The target was a DUF7587 domain-containing protein from the fungus Suillus, and the sequence used may represent just one domain of it.

Target sequence: MDELQDLPQYFYRVFDEESRSQFHETRGFVASIPNAFYNPAHRNALLELERHMDRNSSNPTPFVSMTASREKALEYALQRVDKQRRTVTIAKIDSSRLTKAKVDIHRMCVLVKQTGAEIKREAMNEHEYLCVRCIPANAVIQRLTLDDEQQ

The binder was a helical minibinder of 65 residues.

Starting sequence: MSEEEYEKVLRSVRSVAEKLGPEAEKLIRSISRESLVRMYNFLGAELFREYVERRVKRRIRRRRR

Co-folded model of the target and the binder:
């Protein structure tokens, strides 16, 4: 049971020009449904999580995803570079600023167990997290763009 | 940019340059010192080397077709 977990010091979000949630200097990263109230104990929590994980769906969700693993972040970023994306960016996120802003953070592997969602990809690893509604701009302390095409 | 920071970056990729030859040196020299230091500080030494190695191998594949 993972109810009293200590949060990692840092999180990382990988994104590019095709990502659903872009970085805004004042708003940070905002979920597709930014007004959503999310309660993992409610029946609709399962539906929201499954919609977020569905790669073939453009349906809006209340989540912005991130990873606690720098290794996974680099792997995701390099996969996007291999797909010839032009603005692949890794954002470094300060966990303490998320908690000071009272951002609702869920660990993916815990949330999946709580809701019974079926995950069709390797999102069950222990490094994946979801923020409800947003990641505030001041929590994003650094961004690195891997601009492979301008070499 | 600190010269010490840049020299640390160059030391960290020496093993990649030795393994992959002149294409690694070519890539490193094509990236600005500021960008290299920024990437190194962000990724850390081990992940920075992995990034450089992956890009060099991609360039080698493109030349060989």
């Amino acid at each position: 049971m993972d109810e009293l977990q200590d949060l990692p010091q840092y999180f990382y979000r990988v994104f590019d020009e095709e990502s659903r949630s872009q970085f805004h200097e004042t708003r940070g990263f905002v979920a597709s449904i930014p007004n959503a109230f999310y309660n993992p104990a409610h029946r609709n929590a399962l539906l929201e999580l499954e919609r977020h994980m569905d790669r073939n769906s453009s349906n809006p969700t209340p989540f912005v995803s991130m990873t606690a693993s720098r290794e996974k972040a680099l792997e995701y970023a390099l996969q996007r570079v291999d797909k010839q994306r032009r603005t692949v960016t890794i954002a470094k996120i300060d966990s303490s600023r998320l908690t000071k802003a009272k951002v609702d953070i869920h660990r993916m592997c815990v949330l999946v167990k709580q809701t019974g969602a079926e995950i069709k990809r390797e999102a069950m690893n222990e490094h994946e997290y979801l923020c409800v509604r947003c990641i505030p701009a001041n929590a994003v302390i650094q961004r690195l763009t891997l601009d492979d095409e301008q070499q | 940019m600190s010269e010490e920071e840049y020299e640390k970056v160059l030391r960290s990729v020496r093993s990649v340059a030795e393994k992959l030859g002149p294409e690694a040196e070519k890539l490193i020299r094509s990236i600005s010192r500021e960008s290299l230091v920024r990437m190194y500080n962000f990724l850390g030494a081990e992940l920075f080397r992995e990034y450089v190695e992956r890009r060099v191998k991609r360039r080698i594949r493109r030349r060989r077709r």

The site on the target spanned a helix, neighboring strands and the C-terminal tail. The helix presented Leu74, Leu78 and Val81 among the charged Arg70, Glu71 and Asp82. The strands contributed Tyr12, Ile90, Lys92 and the stretch from Gln142 to Thr145, which led into the tail at Leu146. Every structure and outcome described here came from computation, and none from experiment.

The starting binder met this site with its third and fourth helices. From the third, Met39 rested on target Leu144 and Phe42 lay against the strands. From the fourth, Leu47, Glu50, Tyr51, Arg54 and Arg58 followed the target helix. Each design was built on the best one so far, called the baseline, and compared with it.

Design 1 introduced S35H, and the variant was predicted to bind the target far more strongly than the starting binder. Ser35, in the binder's third helix, had made no lasting contact, whereas His35 formed a hydrogen bond to the backbone of target Thr145. Histidine reaches farther than serine, which probably let it find a backbone group at the end of the strand. As the only mutation, S35H could take the credit, and this design became the baseline.

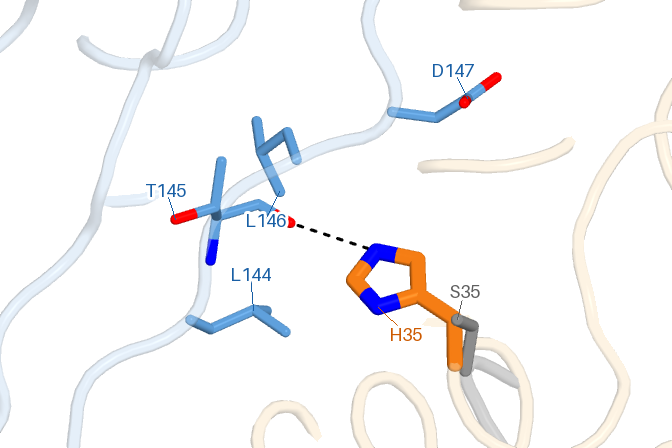
S35H beside target Leu144, Thr145 and Leu146, with the old side chain in gray, the new one in orange and the target's residues in blue. Dashes in these pictures mark polar contacts in a single prediction; some don't hold up in repeat predictions, and the text doesn't count them.

Design 2 combined R38N, E50K and Y51H. With these mutations, the complex was predicted to be less stable. Binder Arg38 had hydrogen-bonded to the backbone of target Arg143, which the shorter asparagine only grazed. In the fourth helix, Lys50 lost the packing of Glu50 on target Leu74, and His51 only brushed Leu78 and Leu146, where tyrosine had covered both along with Leu74. The binder's His35 hydrogen bond and its Arg55 and Arg58 packing also disappeared, although its Arg54 gained a salt bridge to target Asp82. A smaller, more polar ring may have suited the leucines poorly, but the mutations could not be separated. The baseline was kept.

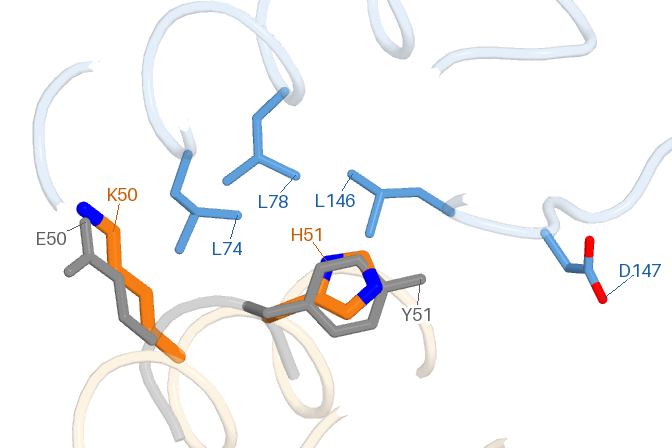
Y51H and E50K with target Leu74, Leu78 and Leu146.

Design 3 carried L43V, R58L and R59K, and there was reason to expect much weaker binding. Leu43, in the binder's third helix, had packed on target Leu144, while the shorter valine made only a glancing contact with Arg70. In the fourth helix, Leu58 gave up the salt bridge and hydrogen bond that arginine had made with target Asp82. Binder position 59 had no stable contact either way. The binder's His35, Arg38 and Met39 picked up packing on target Leu144 or Leu146, and its Arg55 left Val81. Shortening residue 43 may have loosened the hydrophobic center, though its share of the loss was unknown. None of these mutations was retained.

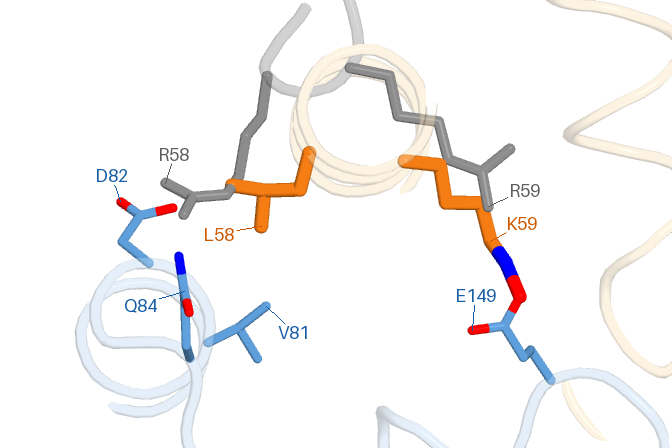
R58L and R59K with target Val81, Asp82 and Gln84.

Design 4 made the mutations E50Q, Y51R and R62N, and its affinity was estimated to be far lower than the baseline's. Binder Gln50 no longer rested on target Leu74. Arg51 kept the packing on target Leu78 and Leu146, and added a hydrogen bond to the Leu146 backbone and a salt bridge to Glu149, but it too lost Leu74. Asn62 dropped a faint contact with target Gln84. As in design 2, binder Arg54 gained its salt bridge while Arg55 and Arg58 lost packing. The new polar contacts apparently did not make up for the lost nonpolar ones, and the baseline stood.

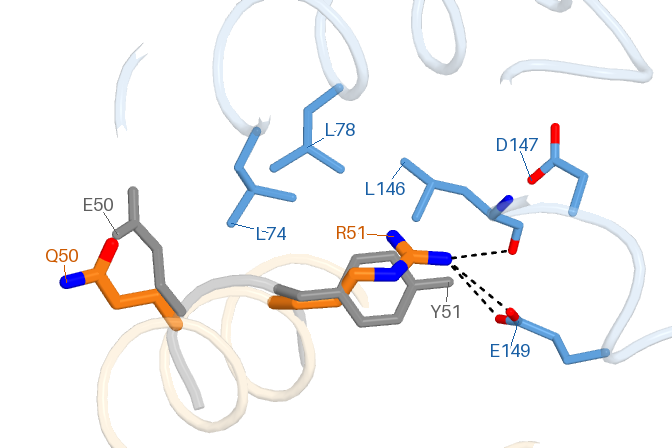
Y51R and E50Q with target Leu74, Leu78, Leu146 and Glu149.

Design 5 brought H35T, F42Y and L43W into the third helix, and the variant appeared, by prediction, to bind far less strongly. The complex could not be modelled with confidence, so there were no new contacts to read. In the baseline, His35 had bonded to target Thr145, Leu43 had rested on Leu144, and Phe42 had sat among Tyr12, Ile90, Lys92, Gln142 and Leu144. Threonine may have been too short, and the added hydroxyl and bulky indole may have crowded the strands, but these were only guesses. The design was set aside.

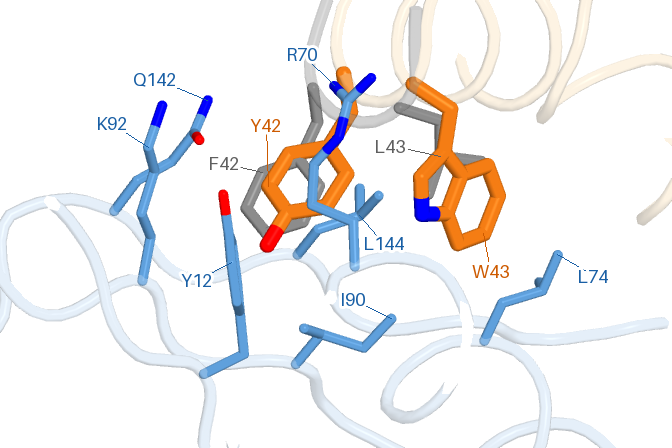
F42Y and L43W with target Tyr12, Arg70, Ile90, Lys92 and Leu144.

Design 6 paired R38E with R58G. Once the binder acquired them, the complex was predicted to be more stable. Binder Glu38 traded arginine's hydrogen bond to the target Arg143 backbone for packing on Leu144, and Gly58 abandoned every contact with target Asp82. The contacts alone did not explain the gain. One possibility was that removing positive charge helped this arginine-rich binder, but neither mutation was tested alone. The result did show that the Arg58 salt bridge was dispensable in this setting, making its loss a doubtful explanation for design 3. Both mutations entered the baseline.

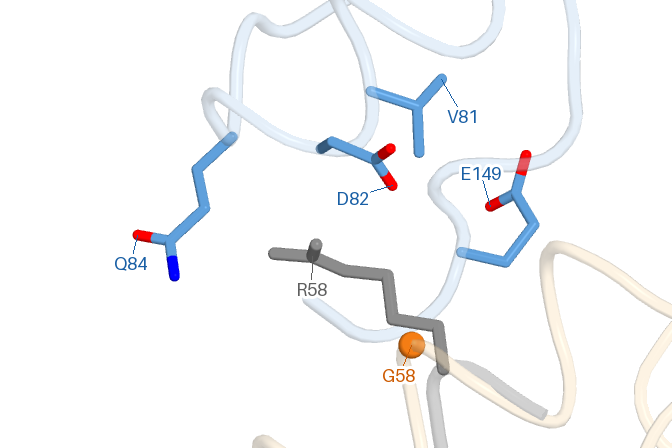
R58G with target Val81, Asp82 and Gln84.

Design 7 added L27F, F48L and E50T, which together were expected to make binding stronger. Binder position 27, in the second helix, and position 48, in the fourth, had no persistent target contact before or after. Thr50 packed on target Leu74, as glutamate had done and as lysine and glutamine had not in earlier designs. Threonine offers a methyl group and no charge, which plausibly suited a leucine neighbor. The other mutations might instead have adjusted the binder's own packing, so the source of the gain stayed open. This design became the baseline.

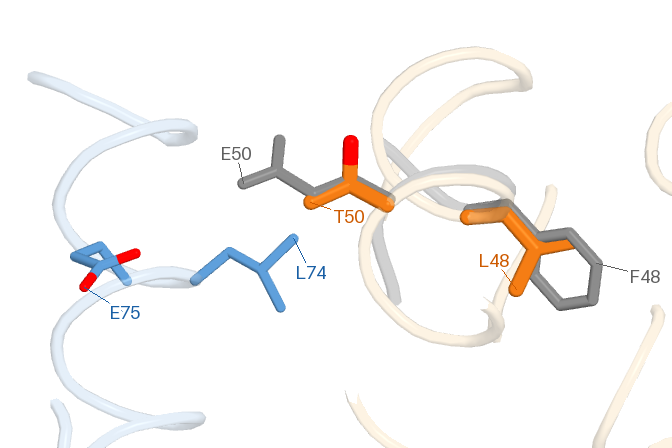
E50T and F48L with target Leu74 and Glu75.

Design 8 contained H35Y, L43D and L47M, and its estimated affinity fell far below that of the baseline. Binder Tyr35 preserved the hydrogen bond to target Thr145 and also reached Gln150. Met47 kept leucine's contacts with target Arg70 and Leu74 but not Glu71. Asp43 left target Leu144, forming salt bridges with Arg70 and Lys92 and a hydrogen bond with Tyr12, and binder Glu46 also paired with Arg70. Meanwhile binder Phe42 lost its packing on Tyr12 and switched its backbone hydrogen bond from Arg70 to Lys92, and binder Arg55 left Val81. Charged groups are costly to strip of water, and the new network may also have disturbed the seating of Phe42. The mutations were not carried forward.

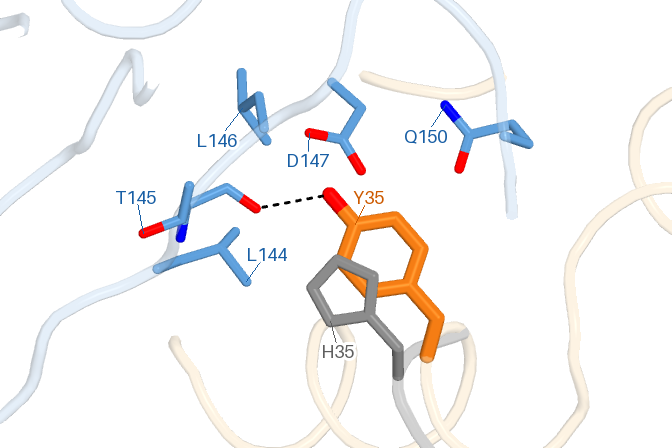
H35Y with target Thr145, Leu146 and Gln150.

Design 9 tried A17R, P22E and E34A, and the variant seemed in the prediction to bind about as strongly as the baseline. These positions lay in the binder's first, second and third helices, respectively, and none engaged the target with either side chain. That probably explained why such large chemical changes mattered so little. The baseline remained.

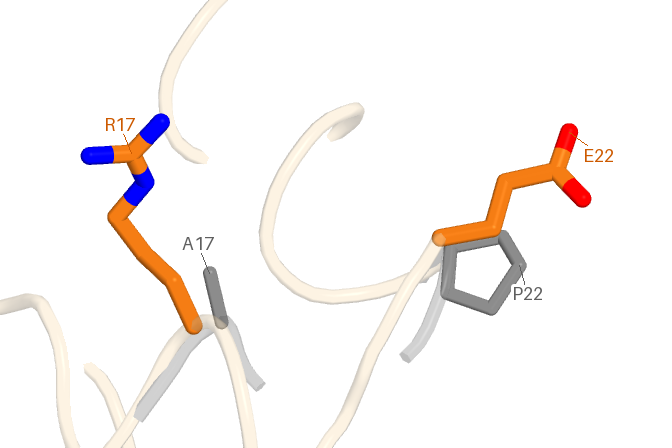
A17R and P22E, with no target residue near enough to be drawn.

Design 10 took E34A alone, and with it the complex was predicted to be as stable as before. Although it neighbored His35 in the binder, residue 34 made no sustained target contact as glutamate or alanine. Its charge appeared unnecessary, and the mutation was not adopted.

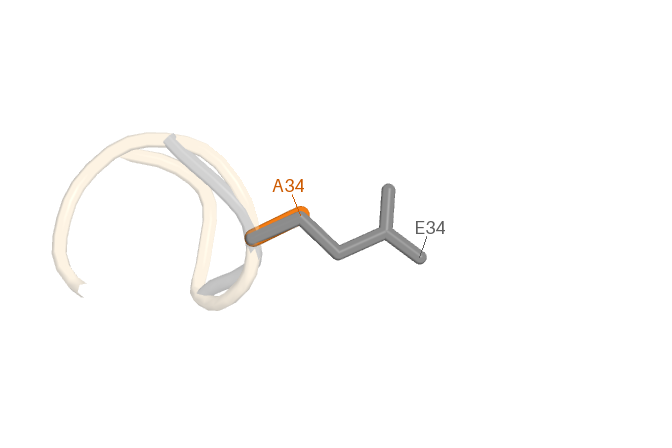
E34A, with no target residue within drawing range.

Design 11 combined E7Q, E53R and R65Q, and binding was expected to be neither stronger nor weaker. The mutations removed a charge in the binder's first helix, reversed one in the fourth and removed another at the C-terminus. Neither the old nor the new residues held on to the target, so the baseline was left unchanged.

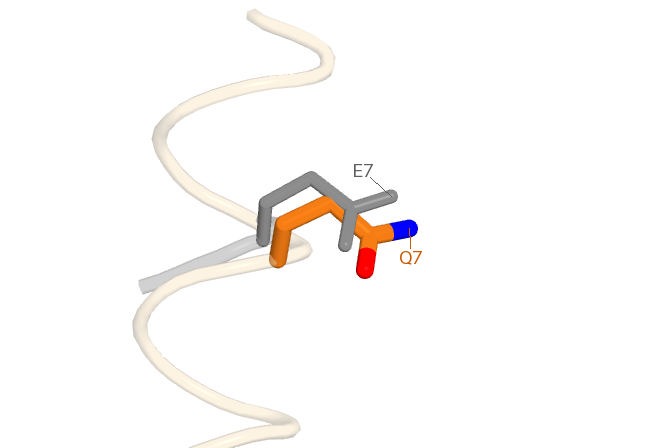
E7Q, shown without any nearby target residue.

Design 12 carried P22E, E53R and R63K, and its affinity was estimated to be close to the baseline's. All of these binder positions lacked stable target contacts before and after. Residue 53 sat in the interface helix but presumably pointed away from the site, since its charge reversal had again been tolerated. The baseline was kept.

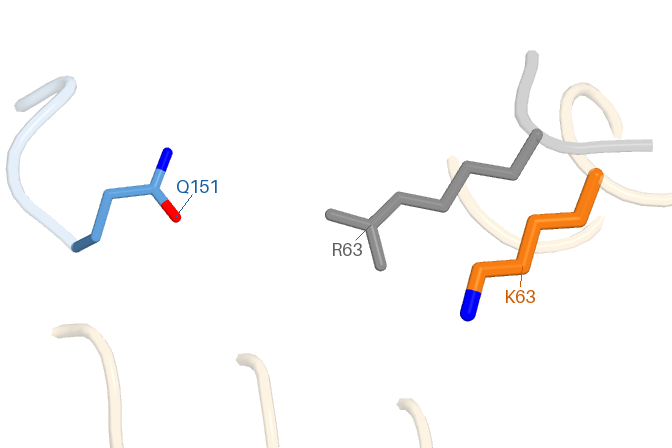
R63K with target Gln151.

Design 13 paired E38Y with Y51I, and the variant was predicted to bind far less strongly than the baseline. No reliable arrangement of the complex emerged. Binder Glu38 had packed on target Leu144, while Tyr51 had spanned Leu74, Leu78 and Leu146 and, in this baseline, hydrogen-bonded to the Leu146 backbone. Isoleucine is hydrophobic but has neither the reach nor the hydroxyl of tyrosine. That was a plausible cause, though the ring added at position 38 could also have been responsible. Both mutations were dropped.

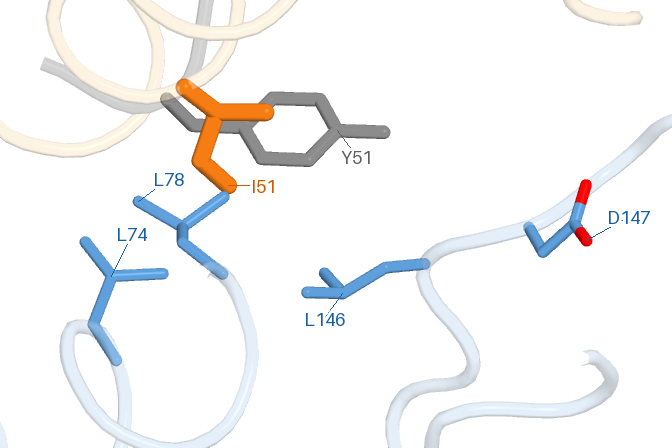
Y51I with target Leu74, Leu78 and Leu146.

Design 14 isolated E7Q, which left the computed stability of the complex about the same. This residue in the binder's first helix stayed clear of the target in both forms, consistent with design 11. Glu7 was retained.

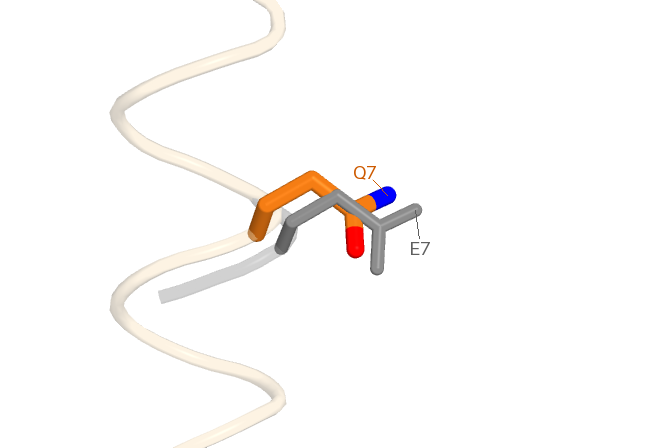
E7Q, with no target residue close enough to appear.

Design 15 introduced E38D and F42W, and there were grounds to expect much weaker binding. Binder Asp38, one methylene shorter than glutamate, scarcely reached target Leu144. Trp42 kept all the partners of phenylalanine, added packing on target Ala91 and Arg143, and hydrogen-bonded to Gln142. A wider set of contacts therefore did not ensure a better design. The indole may have fitted awkwardly, or the thinner packing at position 38 may have outweighed it. The baseline stood.

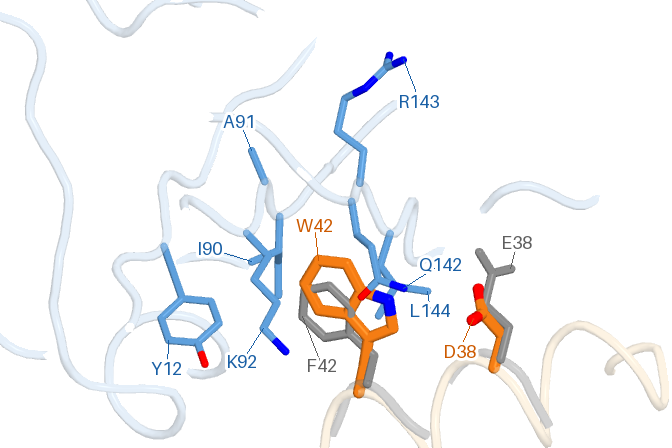
F42W and E38D with target Tyr12, Ile90, Lys92, Gln142 and Leu144.

Design 16 made the single mutation I28L, and its estimated affinity was similar to that of the baseline. This exchange of hydrophobic isomers in the binder's second helix involved no lasting target contact and presumably left the fold intact. It was not taken forward.

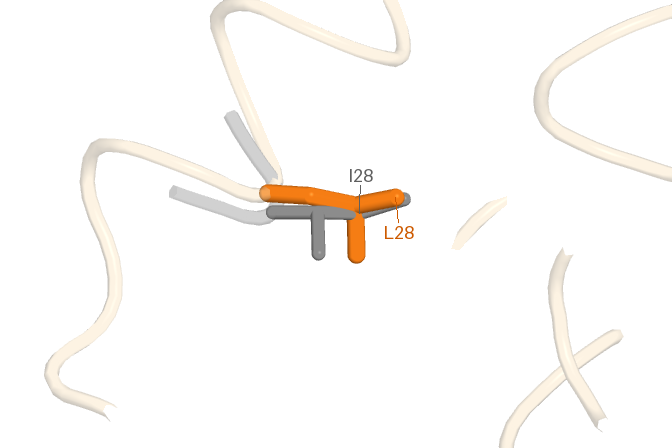
I28L, with no target residue in range.

Design 17 combined E23D and K26E, and the variant appeared to bind about as well as the baseline in the prediction. Both residues lay in the binder's second helix, away from the target before and after. Shortening one acidic side chain and reversing a nearby charge had no evident effect, and neither change was kept.

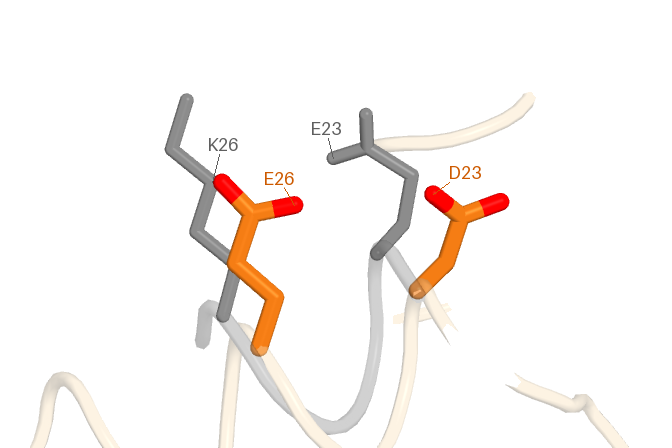
E23D and K26E, with no target residue close by.

Design 18 used E23D alone, and the complex was again predicted to be as stable as before. Binder residue 23 made no steady contact at either length, which suggested that design 17 had not concealed opposing effects. The baseline remained.

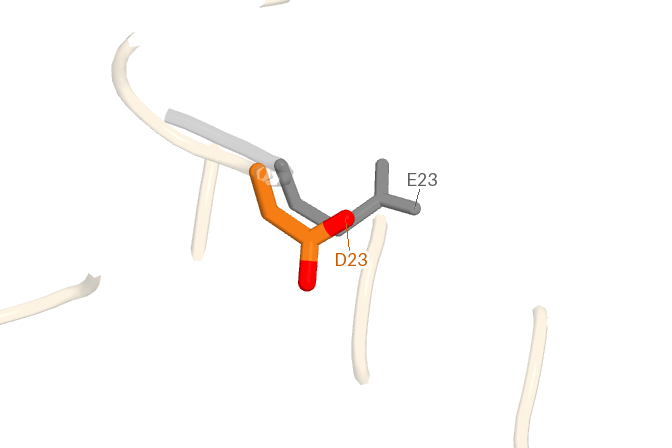
E23D, with no target residue near enough to show.

Design 19 carried E38K, F42H and R59K, which were expected to weaken binding greatly. Binder Lys38 still packed on target Leu144, and Lys59 lost only a marginal contact with Gln151. His42 kept the backbone hydrogen bond to target Arg70 and the packing on Gln142 and Leu144, but lost Tyr12, Ile90 and Lys92. The smaller, polar ring probably filled this patch less well than phenylalanine, although the charge reversal at position 38 may also have counted. The mutations were discarded.

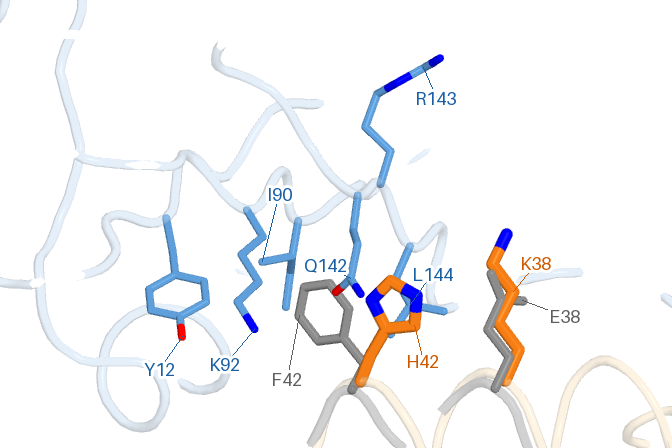
F42H and E38K with target Tyr12, Ile90, Lys92, Gln142 and Leu144.

The best design overall was design 7, which carried L27F, S35H, R38E, F48L, E50T and R58G. It was predicted to bind far more strongly than the starting binder, and its interface was modelled with confidence.

Final sequence: MSEEEYEKVLRSVRSVAEKLGPEAEKFIRSISREHLVEMYNFLGAELLRTYVERRVKGRIRRRRR

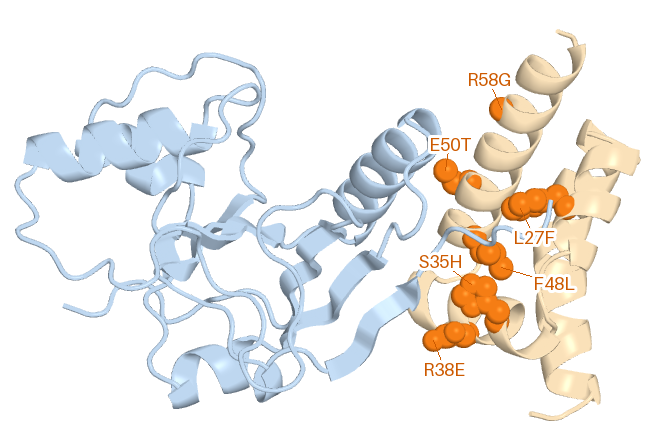
The whole final complex, with the target in pale blue, the binder in pale orange and the side chains that differ from the start as orange spheres.

Against the target's strands, the predictions favored a binder with Phe42 seated among Tyr12, Ile90, Lys92, Gln142 and Leu144, its backbone bonded to Arg70. They also favored covering target Leu144 with the binder's Met39, Leu43 and the stem of Glu38. Binder position 35 called for a side chain able to hydrogen-bond to the target Thr145 backbone, and histidine there gave the only gain traceable to a single mutation.

Along the target helix, the favored binder placed Leu47 and Thr50 on Leu74, and used the long, hydroxyl-bearing ring of Tyr51 to link Leu74, Leu78 and Leu146. At the rim, binder Arg54 and Arg55 packed on target Leu78 and formed salt bridges with Asp82 and Asp147, respectively, while position 58 could do without a side chain.

The predictions argued against resizing the ring at binder position 42, replacing Leu43 or Tyr51, and trading nonpolar packing for extra salt bridges, though each of these was seen only alongside other mutations. Surface changes away from the site offered no predicted gain. The target appeared to favor well-fitted hydrophobic side chains at the center, hydrogen bonds to its exposed backbone beside them, and charge pairs at the edge.